# Side-chain changes in a minibinder against a Halomonas acetyltransferase

The binder covers a face of a GNAT superfamily N-acetyltransferase from Halomonas where a helix runs beside the N-terminal strand. Alanines and strand side chains form a nonpolar patch, bordered by arginines and glutamates.

Target sequence: MTIRFRQATKADAEALAGLMGQLGYAHGPDGVSDNLAAMVARGDAVIVAEGERGIVGCVSAILDVRLAEGRCGEIVSLVVTQTSRGAGLGAELVAAAEAWLRPRTDRIRVRANVTREAAHAFYRRQGYRLDKRQCLLVKSLEERGVSP

Starting binder, 93 residues: MRSDKEKAPEYLELVDKYEKVVEEIFGKAGQKPSEELYMHLNWLRENAENSKMFKQLFKQLLVFFQINAPEPYKDEAEKRIKEFKEEYKKIEQ

The two are predicted to dock like this:
């Protein structure tokens, strides 16, 4: 069985929404479809792994450019169907993202929740090492409320 | 089992061979390979004496080529990628 890697297009939105739903994401399909369209329009890397029965995995990456830090690639998401796990598909998707990033920058990061030990182990096997831990602080802009 | 230094000439020969294949496929489409694709080929040459890094870069080149080959020739590119993988395995043996 041959897996093909290619850039995602707008035509893939339904399949990707289905993949995300099968993997337990809480968002509706329209949210996933809108996000894909925006990512493709922005020129992000959205690379799909396609098997005989359709899309079995996806990786997305960006070139993050900051005034102080300069250019750093980031693998933003990596999703693989459970039926394709154990075949090295995740590592191949990471290699695809790295191939896209390598001409664009000399550094790549990935962010994984500190509680996700399996993800940390997976990325260490791909040559990533712990750099830092950060707190994520969020604020909603759509709701008005008196908060403590 | 051969050392990384002993394999390096065969790795370099593999890269030279497949640079020609890449140029042939793009040429059929009236195109030249991108600067990025040549960067991938050159990174392999620079690491021919480091088999672990070469393997990583080889995977990156193959997927980059698969994604970026001209549309009318993507099936041919896939076929040649399989040939590249087979030749690489022979060097590793």
């Amino acid at each position: 069985m041959t897996i093909r890697f290619r850039q995602a297009t707008k035509a893939d939105a339904e399949a990707l929404a289905g993949l995300m739903g099968q993997l337990g994401y809480a968002h509706g399909p329209d949210g996933v479809s809108d996000n894909l369209a925006a990512m493709v329009a922005r020129g992000d890397a959205v690379i799909v792994a396609e098997g005989e029965r359709g899309i079995v995995g996806c990786v997305s990456a960006i070139l993050d450019v900051r005034l102080a830090e300069g250019r750093c690639g980031e693998i933003v998401s990596l999703v693989v169907t459970q039926t394709s796990r154990g075949a090295g598909l995740g590592a191949e998707l990471v290699a695809a993202a790295e191939a896209w990033l390598r001409p664009r920058t000399d550094r790549i990061r990935v962010r994984a929740n500190v509680t996700r030990e399996a993800a940390h182990a997976f990325y260490r096997r791909q040559g990533y090492r712990l750099d830092k831990r950060q707190c994520l602080l969020v604020k909603s802009l759509e709701e008005r409320g008196v908060s403590p | 089992m051969r050392s990384d230094k002993e394999k390096a000439p065969e790795y370099l020969e593999l890269v030279d061979k497949y640079e020609k294949v890449v140029e042939e496929i793009f040429g059929k489409a009236g195109q030249k390979p991108s600067e990025e694709l040549y960067m991938h080929l050159n990174w392999l040459r620079e690491n021919a004496e480091n088999s672990k890094m070469f393997k990583q870069l080889f995977k990156q080149l193959l997927v980059f080529f698969q994604i970026n080959a001209p549309e009318p020739y993507k099936d041919e590119a896939e076929k040649r990628i399989k040939e590249f993988k087979e030749e690489y395995k022979k060097i590793e043996q």

The binder's helix 2 meets the target's Ala99 and Arg102 to Arg104, helix 3 spans the patch around Phe5 and Ala96, and helix 4 reaches Arg4. All structures and binding effects here are computed, not measured. Every change is in the binder, and each mutant is compared with the baseline, the best design so far.

## 1. Position 40

With asparagine in place of His40, predicted binding is weaker, and the mutant cannot be placed reliably. In helix 2, the histidine hydrogen-bonds to the backbone of the target's Ala99 and lies against Ala99 and Arg102. Asparagine can also donate a hydrogen bond, but may lack the necessary reach and flat surface.

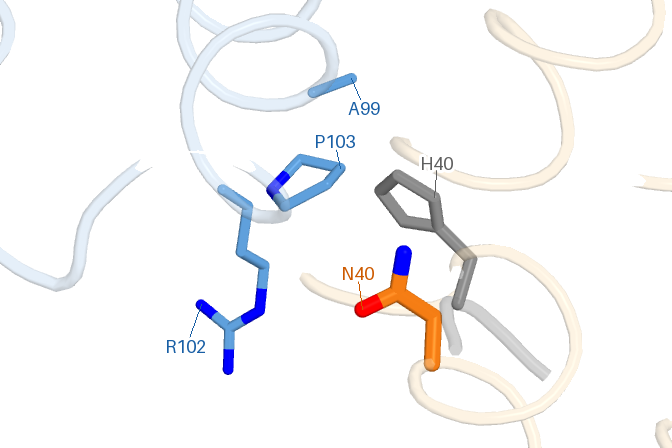
Asparagine in place of His40, overlaid on the baseline pose near Ala99, Arg102 and Pro103, with the old side chain gray, the new one orange and target residues blue. Throughout, dashed lines are the polar contacts of just the one model drawn; a bond that most other predictions lack is treated as absent in the text.

## 2. Position 36

Tryptophan in place of Glu36 is predicted to diminish binding. The helix 2 glutamate touches the target's Pro103 and forms a salt bridge with Arg104. No dependable pose emerges, but a neutral indole cannot supply that charge pairing, a plausible reason for the loss.

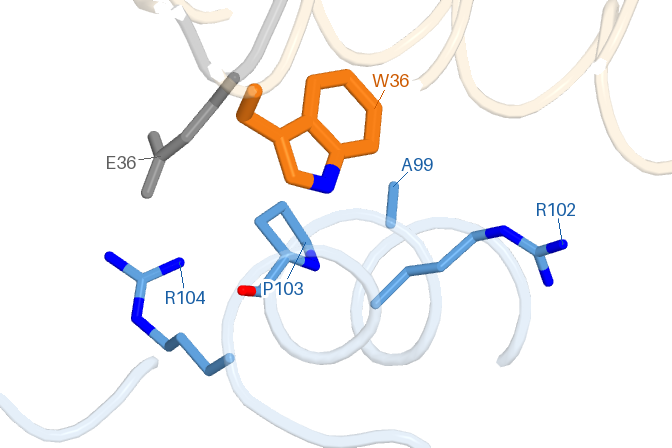
Tryptophan in place of Glu36, overlaid on the baseline pose beside target Pro103 and Arg104.

## 3. Positions 57, 63 and 67

A mutant with isoleucine in place of Leu57, leucine in place of Val63 and histidine in place of Ile67 underperforms in silico. The original helix 3 residues all provide nonpolar contact: Leu57 with the target's Arg102, Val63 with Phe5 and Ala96, and Ile67 with Phe5, Arg6 and Ile47. Polar histidine may suit this patch poorly, although the pose is uncertain and the changes cannot be separated.

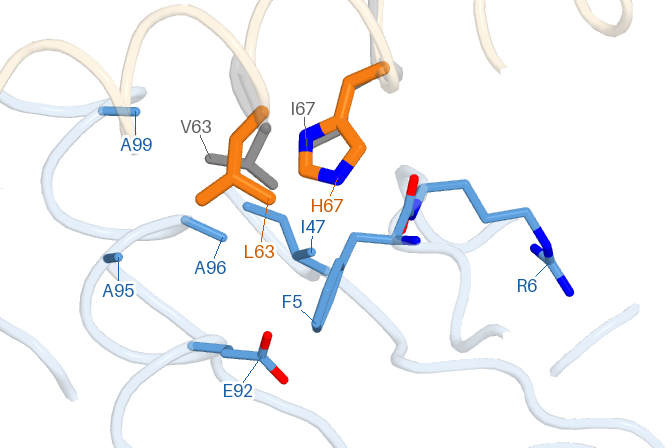
Histidine in place of Ile67 and leucine in place of Val63, overlaid on the baseline pose near target Phe5, Ile47 and Ala96.

## 4. Positions 64, 66 and 78

Predicted affinity decreases with arginine in place of Phe64, serine in place of Gln66 and serine in place of Glu78. In the baseline, Phe64 covers the target's Ala99, Gln66 lies along Arg4 and hydrogen-bonds to the Phe5 backbone, and Glu78 pairs with Arg4. The mutant's placement is unresolved. Lost reach, a lost negative charge or a new positive one could each contribute.

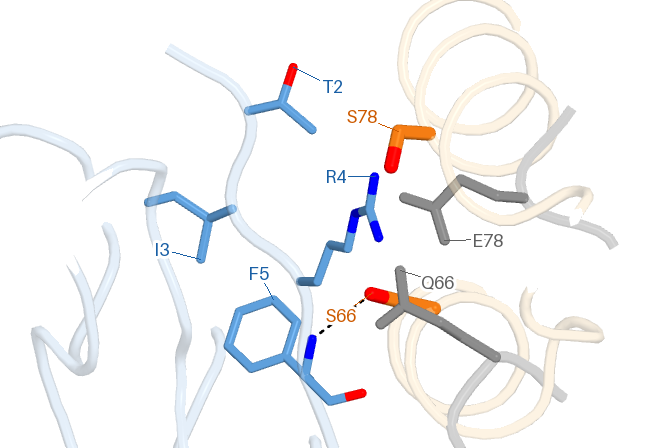
Serine in place of both Gln66 and Glu78, near target Arg4 and Phe5.

## 5. Position 57

With phenylalanine in place of Leu57, the binder is predicted to bind worse and has no well-defined pose. Leucine rests against the target's Arg102, whose side chain has a nonpolar stem. A larger, rigid ring may fit this space less well.

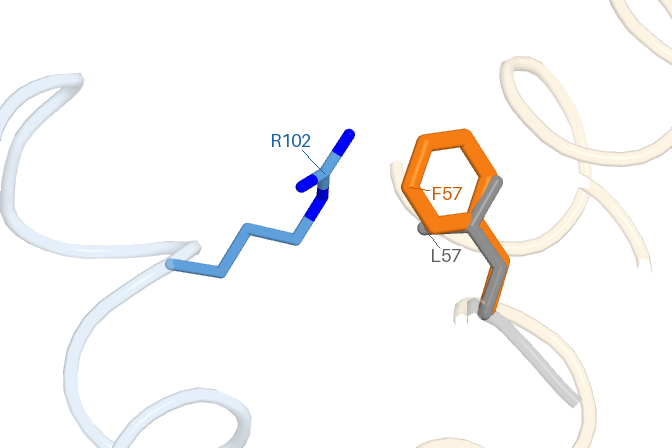
Phenylalanine in place of Leu57, overlaid on the baseline pose beside target Arg102.

## 6. Positions 36, 66 and 78

Arginine in place of Glu36, asparagine in place of Gln66 and arginine in place of Glu78 together weaken predicted binding. The glutamates pair with the target's Arg104 and Arg4, so reversing their charges probably introduces repulsion. Asparagine may also fall short of the Phe5 backbone. No reliable complex is available to distinguish these effects.

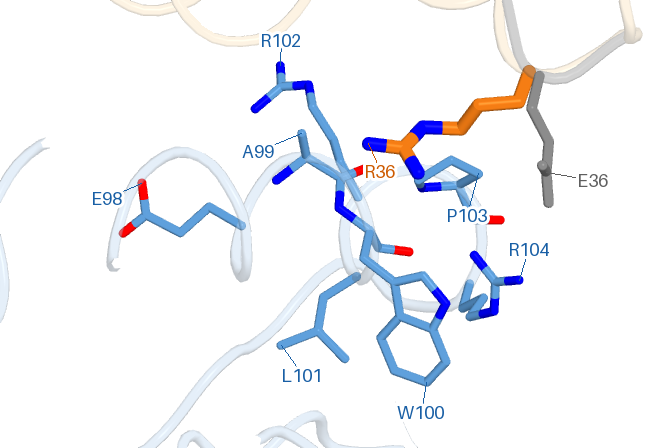
Arginine in place of Glu36, overlaid on the baseline pose near target Arg102, Pro103 and Arg104.

## 7. Positions 43, 60 and 66

Combining glutamine in place of Trp43, asparagine in place of Gln60 and tyrosine in place of Gln66 lowers predicted affinity. Trp43, in helix 2, covers the target's Arg102 and Pro103, while Gln60, in helix 3, touches Ala99 and hydrogen-bonds to Glu98. These contacts and the bond from Gln66 to the Phe5 backbone are all at risk, but the mutant's pose is too uncertain to show which survive.

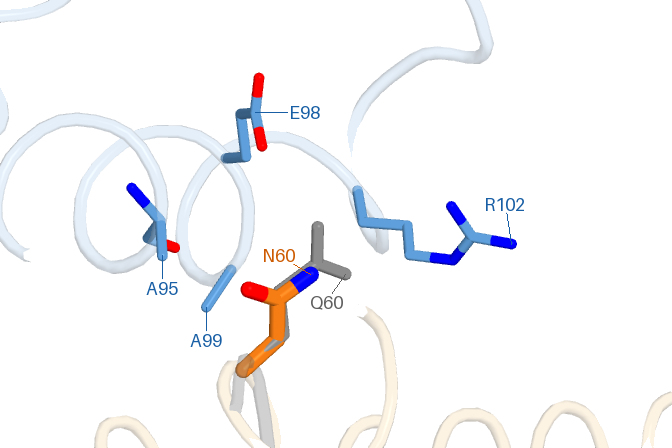
Asparagine in place of Gln60, overlaid on the baseline pose near target Glu98, Ala99 and Arg102.

## 8. Position 64

Tryptophan in place of Phe64 leaves predicted binding about the same. The new ring only grazes the target's Ala99, while the binder's Lys59 gains contact with Ala95. Either these shifts offset each other or neither matters much. The starting design remains the baseline.

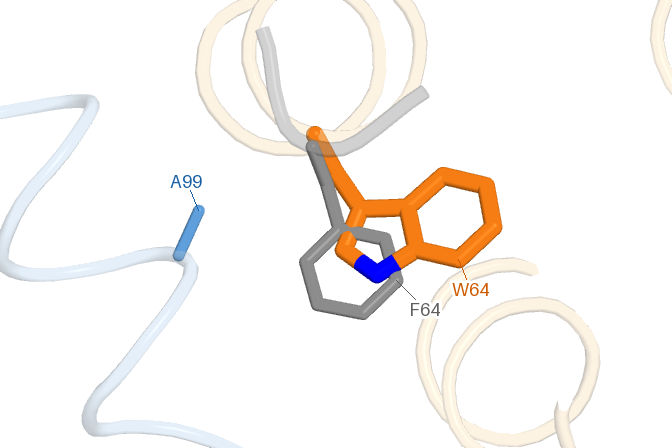
Tryptophan in place of Phe64, near target Ala99.

## 9. Position 43

Glutamate in place of Trp43 underperforms in silico, with no settled binding mode. An acid might seem a natural partner for the target's Arg102, but the result suggests that the indole's broad cover of Arg102 and Pro103 is worth more.

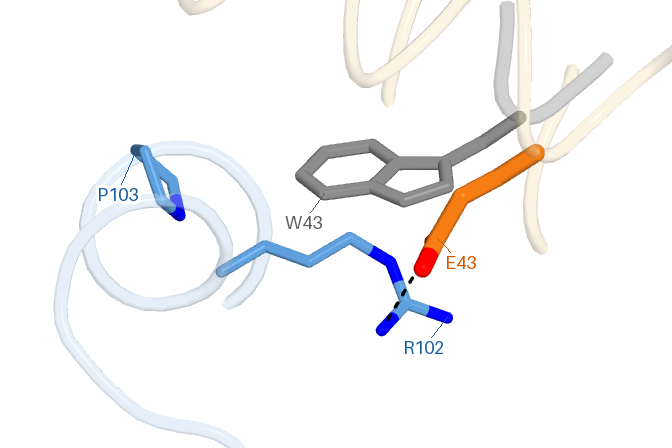
Glutamate in place of Trp43, near target Arg102 and Pro103.

## 10. Position 78

With aspartate in place of Glu78, predicted affinity increases greatly. Both acids form a salt bridge from helix 4 to the target's Arg4, so the contacts alone do not explain the gain. The shorter side chain may hold its carboxylate in position more easily. This mutant becomes the baseline.

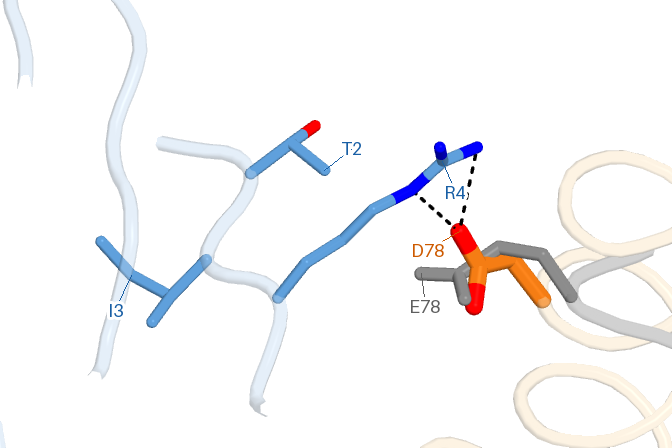
Aspartate in place of Glu78, beside target Arg4.

## 11. Positions 36, 57 and 64

The mutant carrying glutamine in place of Glu36, lysine in place of Leu57 and tyrosine in place of Phe64 is predicted to bind far worse. It removes the charge facing the target's Arg104, puts a positive charge where leucine meets Arg102, and adds a hydroxyl to the ring that covers Ala99. Poorer charge matching is a likely cause, though no trustworthy pose or single change establishes it.

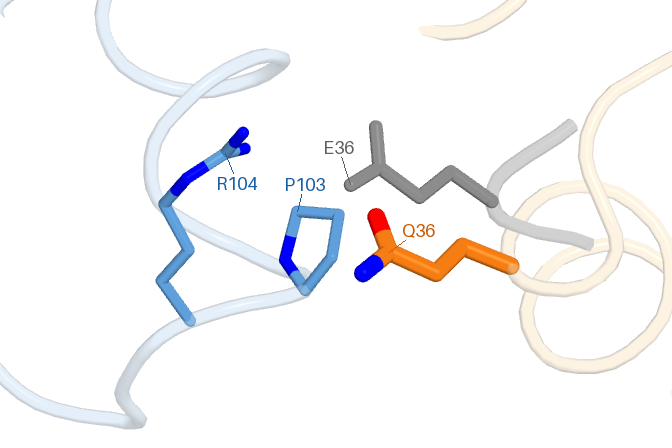
Glutamine in place of Glu36, overlaid on the baseline pose beside target Pro103 and Arg104.

## 12. Position 63

Isoleucine in place of Val63 is predicted to boost binding. It retains contact with the target's Phe5 and Ala96 and extends to Glu92 and Ala95, which the binder's Lys59 now touches too. The extra carbon appears to fill the patch better while preserving valine's branching near the backbone. Ile63 joins Asp78 in the baseline.

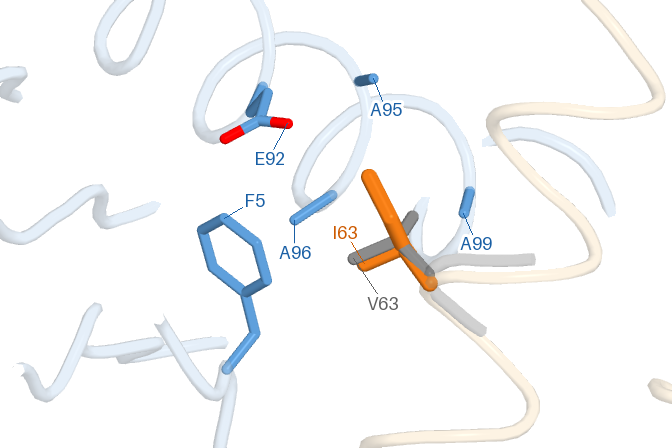
Isoleucine in place of Val63, among target Phe5, Glu92, Ala95 and Ala96.

## 13. Position 64

On this baseline, tryptophan in place of Phe64 produces essentially no change in predicted affinity. The tryptophan makes no persistent target contact, suggesting that phenylalanine's contact with the target's Ala99 is dispensable. The baseline keeps Phe64.

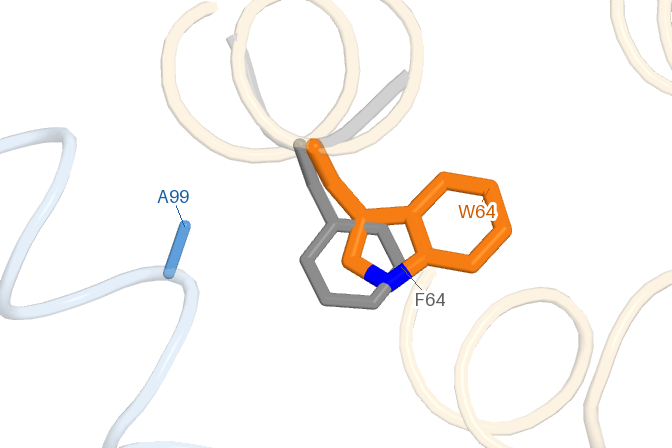
Tryptophan in place of Phe64, shown with target Ala99.

## 14. Positions 18, 25 and 64

With phenylalanine in place of Tyr18, valine in place of Ile25 and tryptophan in place of Phe64, the mutant outperforms the baseline in silico. Positions 18 and 25, in helix 1, have no lasting target contact before or after, and Trp64 merely brushes the target's Ala99. Elsewhere, the binder's Lys59 gains a salt bridge with the target's Glu92.

Because Trp64 alone has little effect, the helix 1 changes may act indirectly through the binder's own packing, but neither is tested separately. All three changes enter the baseline.

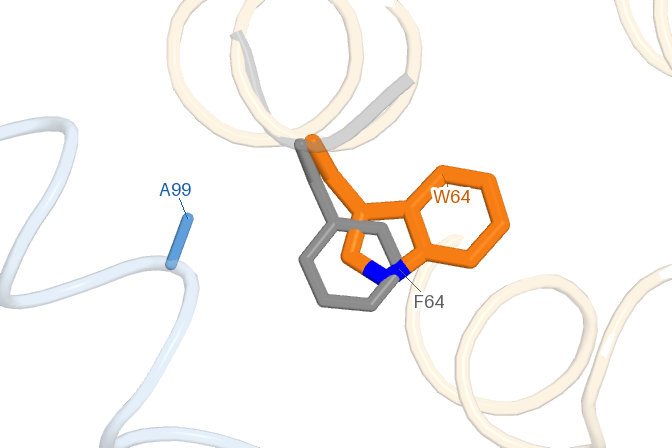
Tryptophan in place of Phe64, beside target Ala99.

## 15. Positions 43, 60 and 63

Predicted binding is much weaker with glutamate in place of Trp43, serine in place of Gln60 and methionine in place of Ile63. In this baseline, Gln60 hydrogen-bonds to the target's Glu98 and Arg102, a reach serine probably lacks. Flexible methionine may fit less snugly against Phe5, Ala95 and Ala96. Glu43 is already unfavorable alone, and with the pose undetermined, each change's share is unknown.

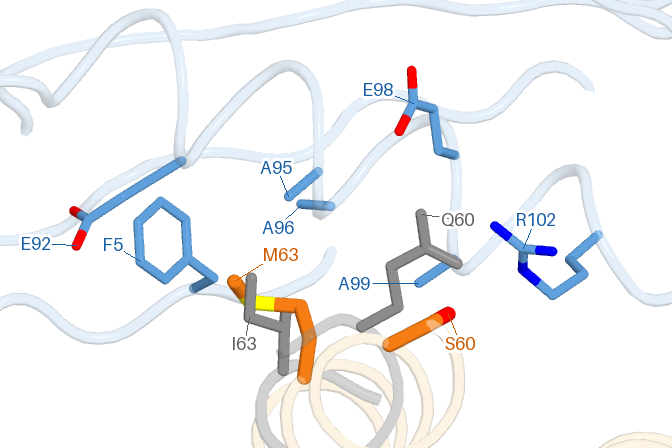
Methionine in place of Ile63 and serine in place of Gln60, near target Phe5, Ala96, Glu98 and Arg102.

## 16. Position 57

Tyrosine in place of Leu57 decreases predicted affinity. It scarcely meets the target's Arg102, the binder's Lys59 loses its salt bridge with Glu92, and Gln60 loses its contact with Ala95 and hydrogen bond to Arg102. Together with the phenylalanine result, this suggests that an aromatic ring here unsettles the seating of helix 3.

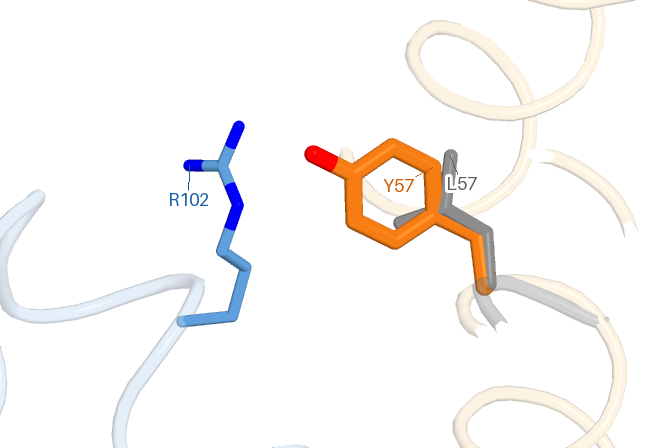
Tyrosine in place of Leu57, near target Arg102.

## The resulting design and what the target favors

The best design is mutant 14, carrying Phe18, Val25, Ile63, Trp64 and Asp78. It is predicted to bind far better than the starting design, with a confidently modelled interface.

Final sequence: MRSDKEKAPEYLELVDKFEKVVEEVFGKAGQKPSEELYMHLNWLRENAENSKMFKQLFKQLLIWFQINAPEPYKDEADKRIKEFKEEYKKIEQ

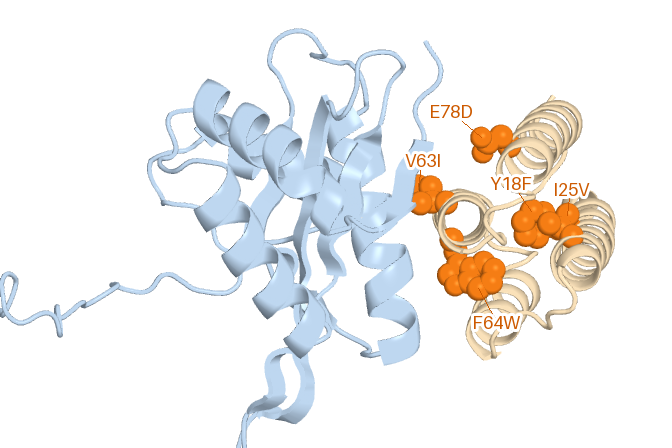
The final complex, with the target pale blue, the binder pale orange and side chains that differ from the start as orange spheres.

The predictions favor aliphatic side chains over the nonpolar patch, with the binder's Ile63 against the target's Phe5, Ala95 and Ala96, and Ile67 against Phe5 and Ile47. At the end of the target helix, they favor the broad ring of Trp43 over Arg102 and Pro103, with Leu57 also meeting Arg102 and Met39 meeting Pro103.

Around these, the favored design matches charges: the binder's Asp75 and Asp78 pair with Arg4, Glu36 with Arg104, and Lys59 with Glu92. Aspartate is preferred to glutamate at position 78. Hydrogen bonds run from the binder's His40 to the Ala99 backbone, Gln66 to the Phe5 backbone, and Gln60 to Glu98 and Arg102, although the glutamines are changed only in combinations. Position 64 accepts phenylalanine or tryptophan.

The predictions argue against aromatic rings at position 57, glutamate at 43, asparagine at 40 and tryptophan at 36. Combined changes also caution against removing the acids that face the target's arginines or putting positive charges there.